# Shaping a nanobody against a winged helix-turn-helix protein

The target was a winged helix-turn-helix domain-containing protein from a Caulobacteraceae bacterium.

Target sequence: MPFVEPGETHHPNKPIGSKQCQQILSHLQSGRPITALEALNLYGIFRLASRIHDLKKNGIAIKSRDVETETGKKVSQYYID

Starting nanobody, numbered sequentially along the chain: QVQLQESGGGLVQAGGSLRLSCAASGTIVSINEVGWYRQAPGKEREFVAAIESDGSTDYADSVKGRFTISRDNAKNTVYLQMNSLKPEDTAVYYCAVLRKDRRTGRPRPYWGQGTQVTVSS

Predicted complex (target, then binder):
Amino acid sequence: MPFVEPGETHHPNKPIGSKQCQQILSHLQSGRPITALEALNLYGIFRLASRIHDLKKNGIAIKSRDVETETGKKVSQYYID
Amino acid sequence: QVQLQESGGGLVQAGGSLRLSCAASGTIVSINEVGWYRQAPGKEREFVAAIESDGSTDYADSVKGRFTISRDNAKNTVYLQMNSLKPEDTAVYYCAVLRKDRRTGRPRPYWGQGTQVTVSS
Repeated sequence: MPFVEPGETHHPNKPIGSKQCQQILSHLQSGRPITALEALNLYGIFRLASRIHDLKKNGIAIKSRDVETETGKKVSQYYID
Repeated sequence: QVQLQESGGGLVQAGGSLRLSCAASGTIVSINEVGWYRQAPGKEREFVAAIESDGSTDYADSVKGRFTISRDNAKNTVYLQMNSLKPEDTAVYYCAVLRKDRRTGRPRPYWGQGTQVTVSS
């Protein structure tokens, strides 16, 4: 059986996030942007960036921008125009 | 009541290592799927690493190659091995597990109390 090296994120099976991808896609298609913490709080999705990558590979035109919180922290926010 | 206990934090020199643990007691919450987050003073909580029930893992770009998440199912415990620590890794580290919201049936995060990691230069 293949092993996963330390720090390796690639997994060669179908994404667990097939349902998670649909949750994120539906959210974005409603015109709402999303951040990683929002995806966790709303949908229980730990790995938003991975789900965004999966959606982009399937031809969904998702854009990103860095937004600044009140504390000066920049976080990635994803959206569809 | 479920108790989610992080441990293993502390003060360490840059380049050093720490191993964090996230253990559930009371057994109401499955610890098969765990995310680690961290929060530095004045900043929002940010994703660090996650492990899912099938053993798949993911890491923030800032920690890839330095941190390793693993699980001991017999002990219902998840570990975060942190190597090559840098001052920018200084934060309170939180584990999160998912709980089903009884009203909506949807997963919601349940957070531990946090453990402080301080990396001195």

All structures and binding effects described here were computed, and none was measured.

## The binder's loops at target Leu40, Phe46 and Arg47

The first mutant, p.Pro109Ser in the binder's CDR3 loop, was expected to be a weaker binder than the starting design. Pro109 had rested against target Leu40 and Asn41, and the serine version could not be placed reliably. A flexible, polar residue probably offered the leucine less than proline's rigid hydrocarbon ring. The starting design remained the incumbent, the design on which the next mutant was built.

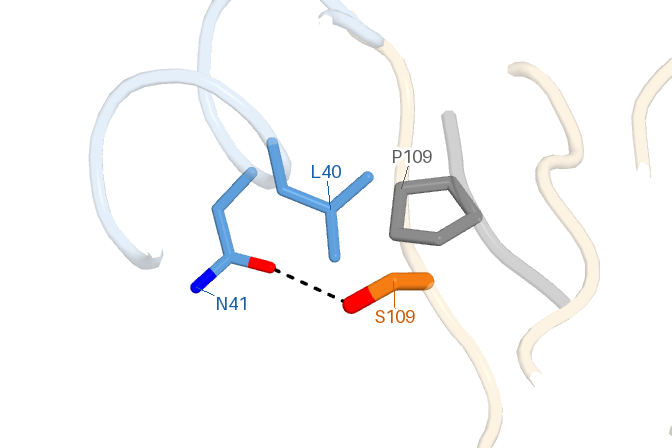
Binder p.Pro109Ser beside target Leu40 and Asn41, with the old side chain gray, the new one orange and target residues blue. Only one of the repeated predictions is pictured each time, with dashes for its possible hydrogen bonds; the discussion ignores those that don't recur across predictions.

In CDR2, p.Ala50Ile was predicted to destabilize the complex and was dropped. The alanine had sat against target Phe46 and Arg47. No trustworthy arrangement emerged with isoleucine, whose branched side chain may have needed more room than the site allowed.

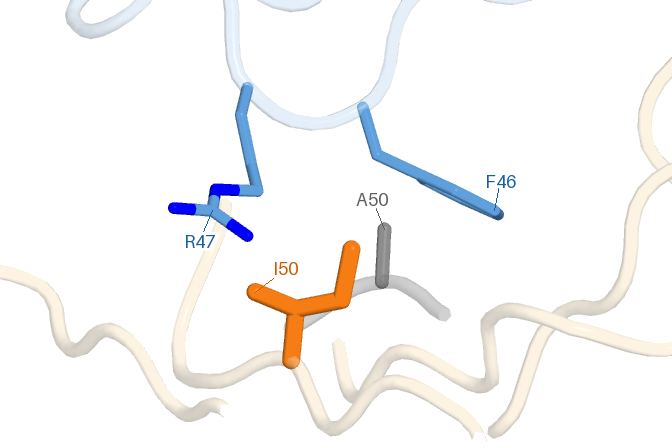
The p.Ala50Ile replacement near target Phe46 and Arg47.

The CDR3 replacement p.Leu98Phe was expected to hurt binding and was not kept. Leu98 had touched target Gly44 and Phe46. Phenylalanine preserved the hydrophobic character, but the mutant's placement was uncertain, leaving no contacts to explain the loss.

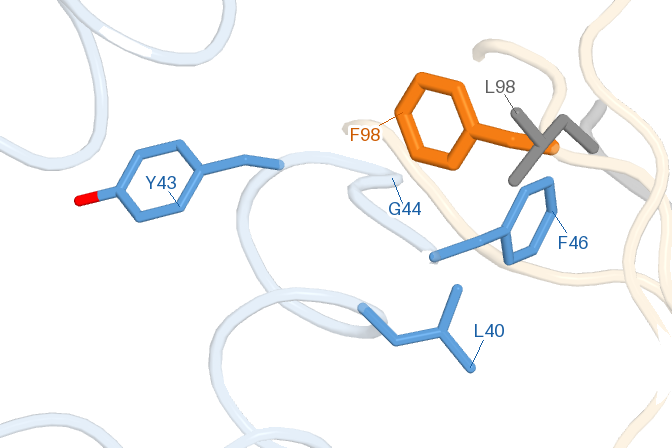
Binder p.Leu98Phe with target Leu40, Tyr43, Gly44 and Phe46.

With p.Asp58Tyr in CDR2, the nanobody was expected to be a weaker binder, so the incumbent stood. Asp58 had lain against target Arg47 and hydrogen-bonded to target Ser50. The mutant gave no dependable binding geometry; plausibly a bulky, neutral ring was a poor substitute for a carboxylate at this polar site.

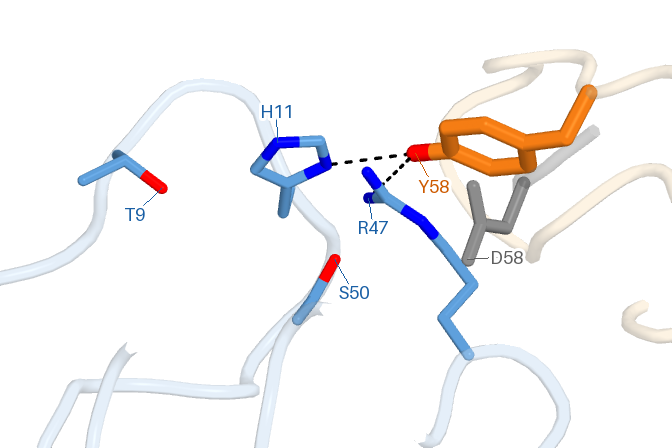
The p.Asp58Tyr site with target Thr9, His11, Arg47 and Ser50.

Together, the CDR2 replacements p.Glu52Phe and p.Ser56Ile were predicted to leave binding about the same, and neither was retained. Glu52 had formed a salt bridge with target Arg47, whereas Phe52 leaned on target Phe46. Ser56 had grazed that arginine, and Ile56 found no lasting partner. The nanobody shifted: its Tyr37 gained a hydrogen bond to the target Phe46 backbone, while target Arg47 lost its contact with binder Ala50 and its hydrogen bond to the binder Thr57 backbone. These gains and losses may have cancelled.

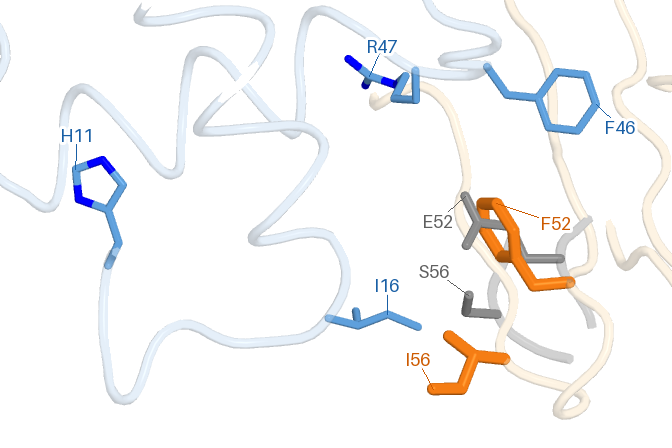
Binder p.Glu52Phe and p.Ser56Ile with target His11, Ile16, Phe46 and Arg47.

The replacement p.Asp58Glu was predicted to stabilize the complex. Like aspartate, Glu58 touched target Arg47 and hydrogen-bonded to Ser50, but it also met target Ala49 and bonded to the backbone of both Ala49 and Ser50. The extra methylene probably brought the carboxylate within reach of the backbone NH groups near the start of a helix, natural partners for a negative charge. Elsewhere, binder Tyr37 and Ala96 picked up target Leu37 and Phe46, respectively, while binder Ala50 left target Arg47 and binder Pro107 left target Gly44. This mutant became the incumbent.

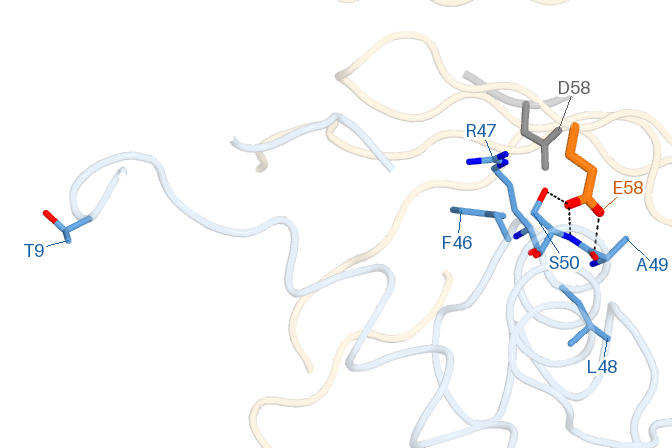
The p.Asp58Glu replacement beside target Arg47, Leu48, Ala49 and Ser50.

## Around target Phe46 and Tyr43

A mutant combining p.Gly35Lys in CDR1 with p.Ser56Asn in CDR2 was expected to be a much weaker binder and was discarded. Gly35 had only brushed target Phe46, as Ser56 had target Arg47, and the new complex could not be modelled with confidence. A long, charged lysine might have crowded the target's ring, though neither replacement was tested alone.

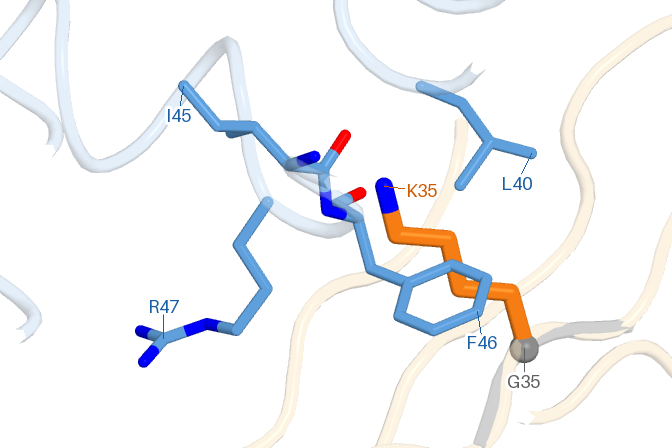
Binder p.Gly35Lys, laid onto the earlier design's pose, with target Leu40, Ile45, Phe46 and Arg47.

On its own, p.Ala50Leu was predicted to destabilize the complex severely. In this incumbent Ala50 touched target Phe46, and the leucine mutant found no convincing fit. As with isoleucine, the likely problem was too much bulk, and alanine stayed.

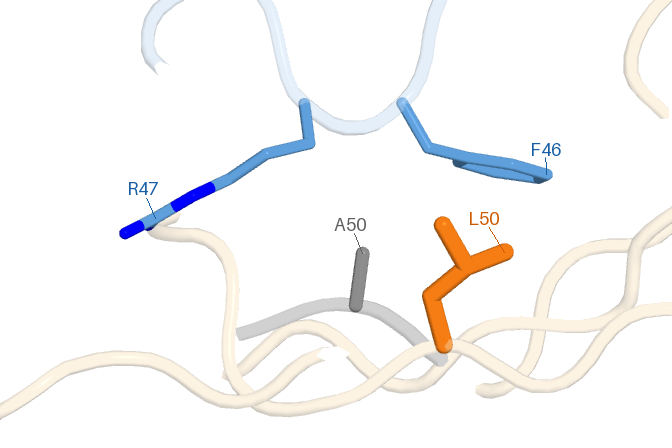
The p.Ala50Leu replacement next to target Phe46 and Arg47.

Pairing p.Tyr59Leu in CDR2 with p.Leu98Ile in CDR3 was expected to help, and both entered the incumbent. Neither residue at position 59 made sustained contact with the target, and Ile98 met target Gly44 and Phe46 just as leucine had. Binder Lys43, in the framework, gained a hydrogen bond to the target Thr71 backbone, and binder Ala50 regained target Arg47. The fit may have adjusted subtly, but the benefit could not be assigned to either replacement.

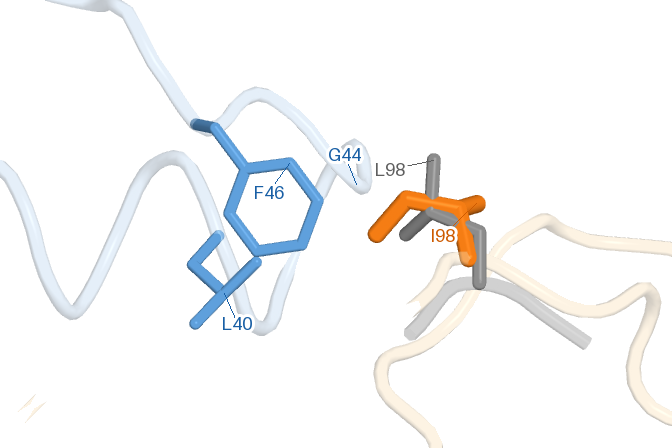
Binder p.Leu98Ile with target Leu40, Gly44 and Phe46.

In CDR3, p.Pro107Val was expected to hurt and was set aside. Proline and valine both lay against target Tyr43, and binder Glu33 even gained a hydrogen bond to target Gln20. The contacts did not explain the result; perhaps proline's restricted backbone had helped to shape the loop.

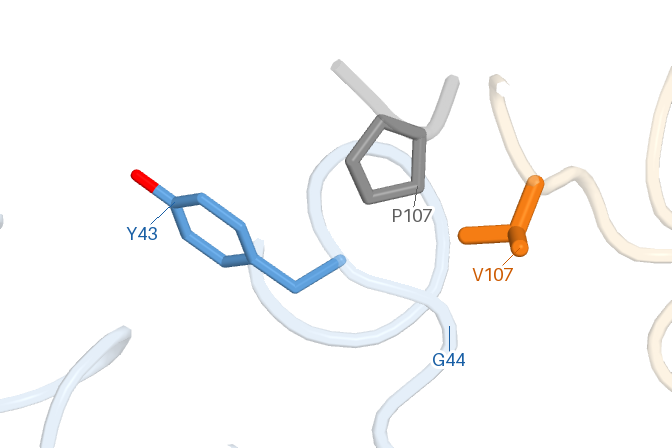
The p.Pro107Val replacement beside target Tyr43 and Gly44.

When p.Ala50Leu and p.Pro107Val were combined, the nanobody was expected to be a far weaker binder, and the incumbent held. Ala50 had contacted target Phe46 and Arg47, and Pro107 target Tyr43, but the mutant's position on the target was unresolved. Since valine alone had cost less, leucine probably accounted for much of the damage.

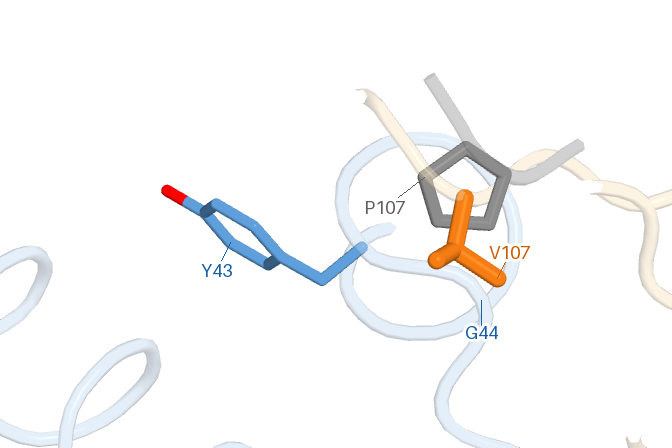
The p.Pro107Val site of the double mutant, with target Tyr43 and Gly44.

The replacement p.Pro109Phe was predicted to destabilize the complex greatly and was rejected. Pro109 had been seated on target Leu40, whereas phenylalanine yielded no reliable structure for the complex. Taken with the serine result, this suggested that proline's shape mattered beyond simple hydrophobicity.

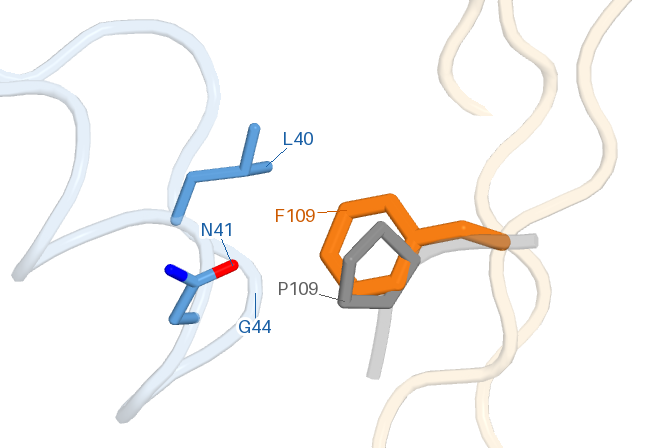
Binder p.Pro109Phe near target Leu40, Asn41 and Gly44.

The CDR2 pair p.Ala50Leu and p.Glu52Met was expected to hurt badly and was not carried forward. Leu50 still touched target Phe46 but no longer Arg47. Glu52 had made salt bridges to target Arg47 and Arg51, while the neutral methionine had no persistent contact. Hydrogen bonds also vanished between binder Lys43 and target Thr71, binder Thr57 and target Arg47, and binder Glu58 and target Ala49. Lost charge pairing may have contributed, although leucine alone had already been very costly.

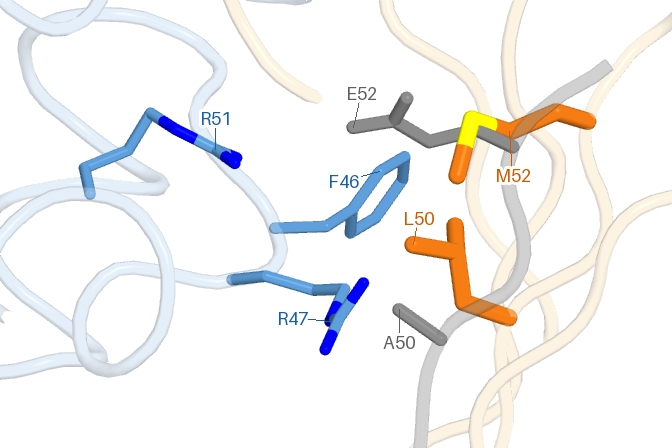
Binder p.Ala50Leu and p.Glu52Met with target Phe46, Arg47 and Arg51.

A mutant carrying p.Glu33Leu in CDR1 and p.Ala50Pro in CDR2 was expected to be a much weaker binder and was also dropped. Both original residues had bordered target Phe46, and no clear binding mode emerged without them. Proline, which lacks a backbone NH, could have distorted the local structure, but its effect could not be separated from the leucine's.

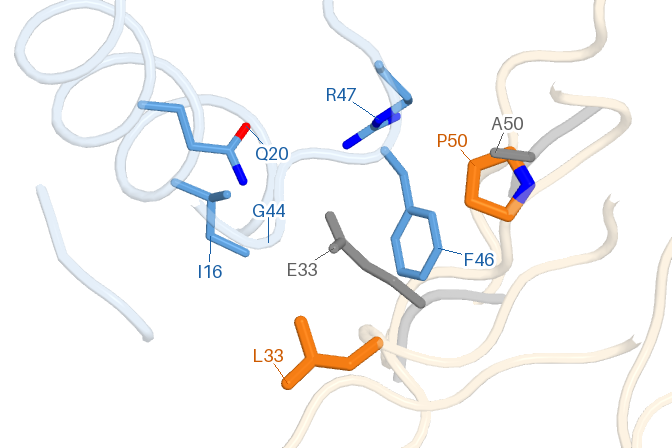
Binder p.Glu33Leu and p.Ala50Pro with target Ile16, Gln20, Gly44, Phe46 and Arg47.

## Along the target from Leu40 to Arg47

In CDR3, p.Ile98Trp was predicted to stabilize the complex, and the mutant became the incumbent. Trp98 kept isoleucine's contacts with target Gly44 and Phe46 and extended to Asn41 and Tyr43. Binder Trp111 gained target Leu37, although binder Lys43 lost its hydrogen bond to target Thr71 and binder Ala96 parted from target Phe46. The broad indole probably covered this patch more fully. Aromaticity alone was an unlikely explanation, since phenylalanine had been predicted to hurt here, albeit in the starting design.

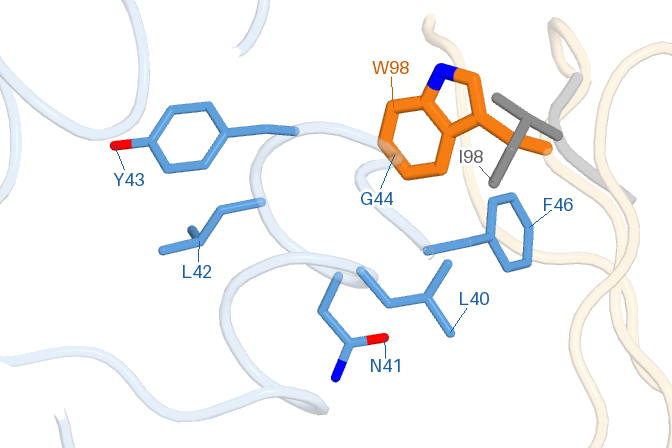
The p.Ile98Trp replacement with target Leu40, Asn41, Leu42, Tyr43, Gly44 and Phe46.

Further along CDR3, p.Pro109Val was expected to hurt considerably, so proline stayed. Pro109 had again rested on target Leu40, and the valine mutant could not be positioned with any certainty. Even a nonpolar residue of similar size failed to substitute, which pointed to a role for the ring in constraining the backbone.

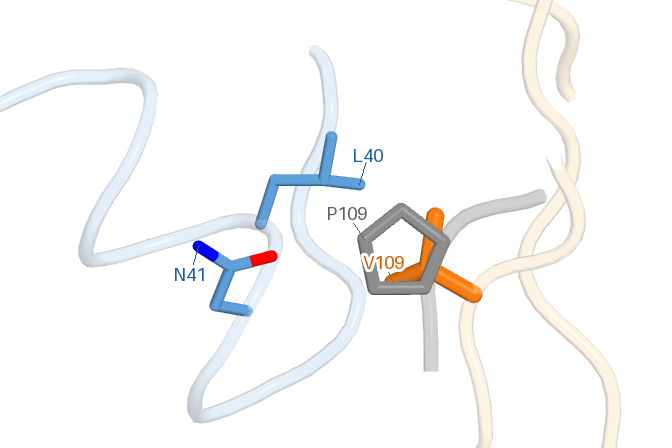
Binder p.Pro109Val beside target Leu40 and Asn41.

With p.Trp98Gly, the complex was predicted to be strongly destabilized, and tryptophan was retained. Where the indole had spanned target Asn41, Tyr43, Gly44 and Phe46, glycine scarcely reached Phe46. The nanobody moved, and its Trp111 lost target Leu37. A new hydrogen bond from binder Glu33 to target Gln20 and renewed contact between binder Ala96 and target Phe46 apparently could not make up for the missing surface.

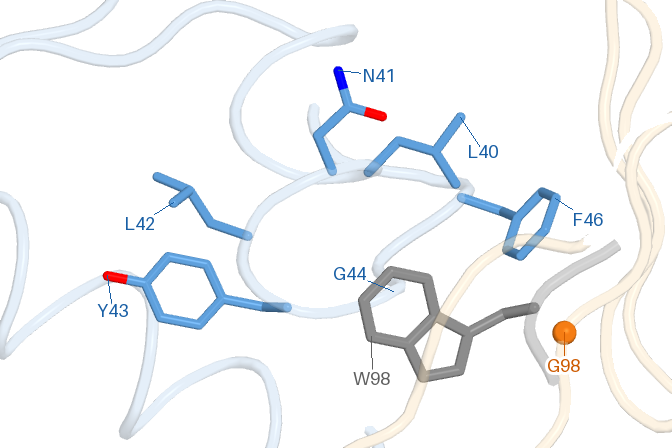
The p.Trp98Gly site with target Asn41, Tyr43, Gly44 and Phe46.

The CDR2 replacement p.Ser56Val was expected to make little difference and was not adopted. Serine and valine each only skimmed target Arg47, consistent with a peripheral position. Binder Glu52 lost its salt bridge to target Arg51 without an evident net cost.

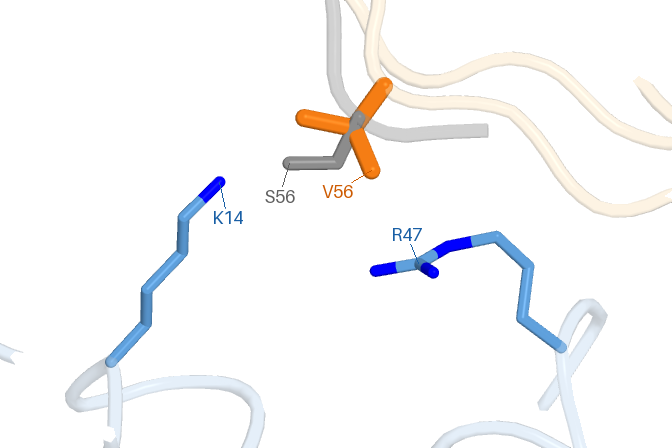
Binder p.Ser56Val near target Lys14 and Arg47.

## The interface as a whole

The best design carried p.Asp58Glu, p.Tyr59Leu and p.Leu98Trp, the last reached by way of isoleucine. It was expected to be a much stronger binder than the starting nanobody, and its interface was modelled with confidence.

Final sequence: QVQLQESGGGLVQAGGSLRLSCAASGTIVSINEVGWYRQAPGKEREFVAAIESDGSTELADSVKGRFTISRDNAKNTVYLQMNSLKPEDTAVYYCAVWRKDRRTGRPRPYWGQGTQVTVSS

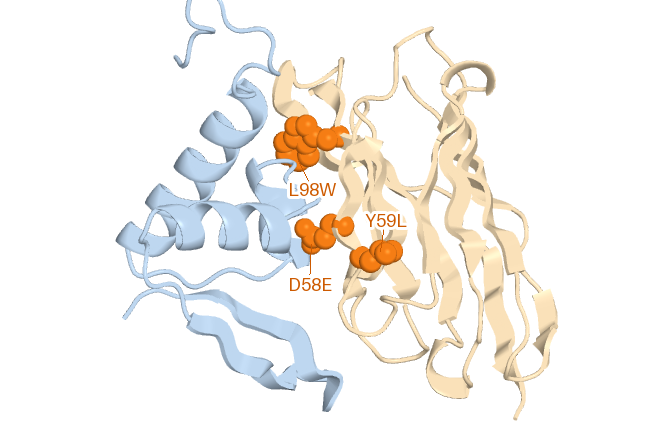
The whole final complex, with the target pale blue, the binder pale orange and side chains that differ from the start as orange spheres.

The predictions favored a binder that covered the target's largely nonpolar surface around Leu37, Leu40 and Phe46. Tryptophan did best at binder position 98, spreading across target Asn41, Tyr43, Gly44 and Phe46, while a small alanine suited position 50, joining binder Glu33 against that phenylalanine. Proline was preferred at binder 109, against target Leu40, and over valine at 107. The framework's Tyr37 and Trp111 met the target leucines and its Phe47 met target Ala36, though none of these aromatics was varied.

On the polar side, the predictions favored glutamate at binder 58, long enough to reach the backbone of target Ala49 and Ser50. Binder Glu52 paired with target Arg47 and Arg51, although one double mutant gave up that glutamate at little predicted cost. The binder Thr57 backbone also held target Arg47, and binder Glu46, never varied, formed a salt bridge with target Lys73. Binder position 56 appeared to tolerate some change, and the contribution of Leu59 remained unknown. The binder changes that the predictions argued against were added bulk at 50, tyrosine at 58, glycine or phenylalanine at 98, and the loss of either CDR3 proline.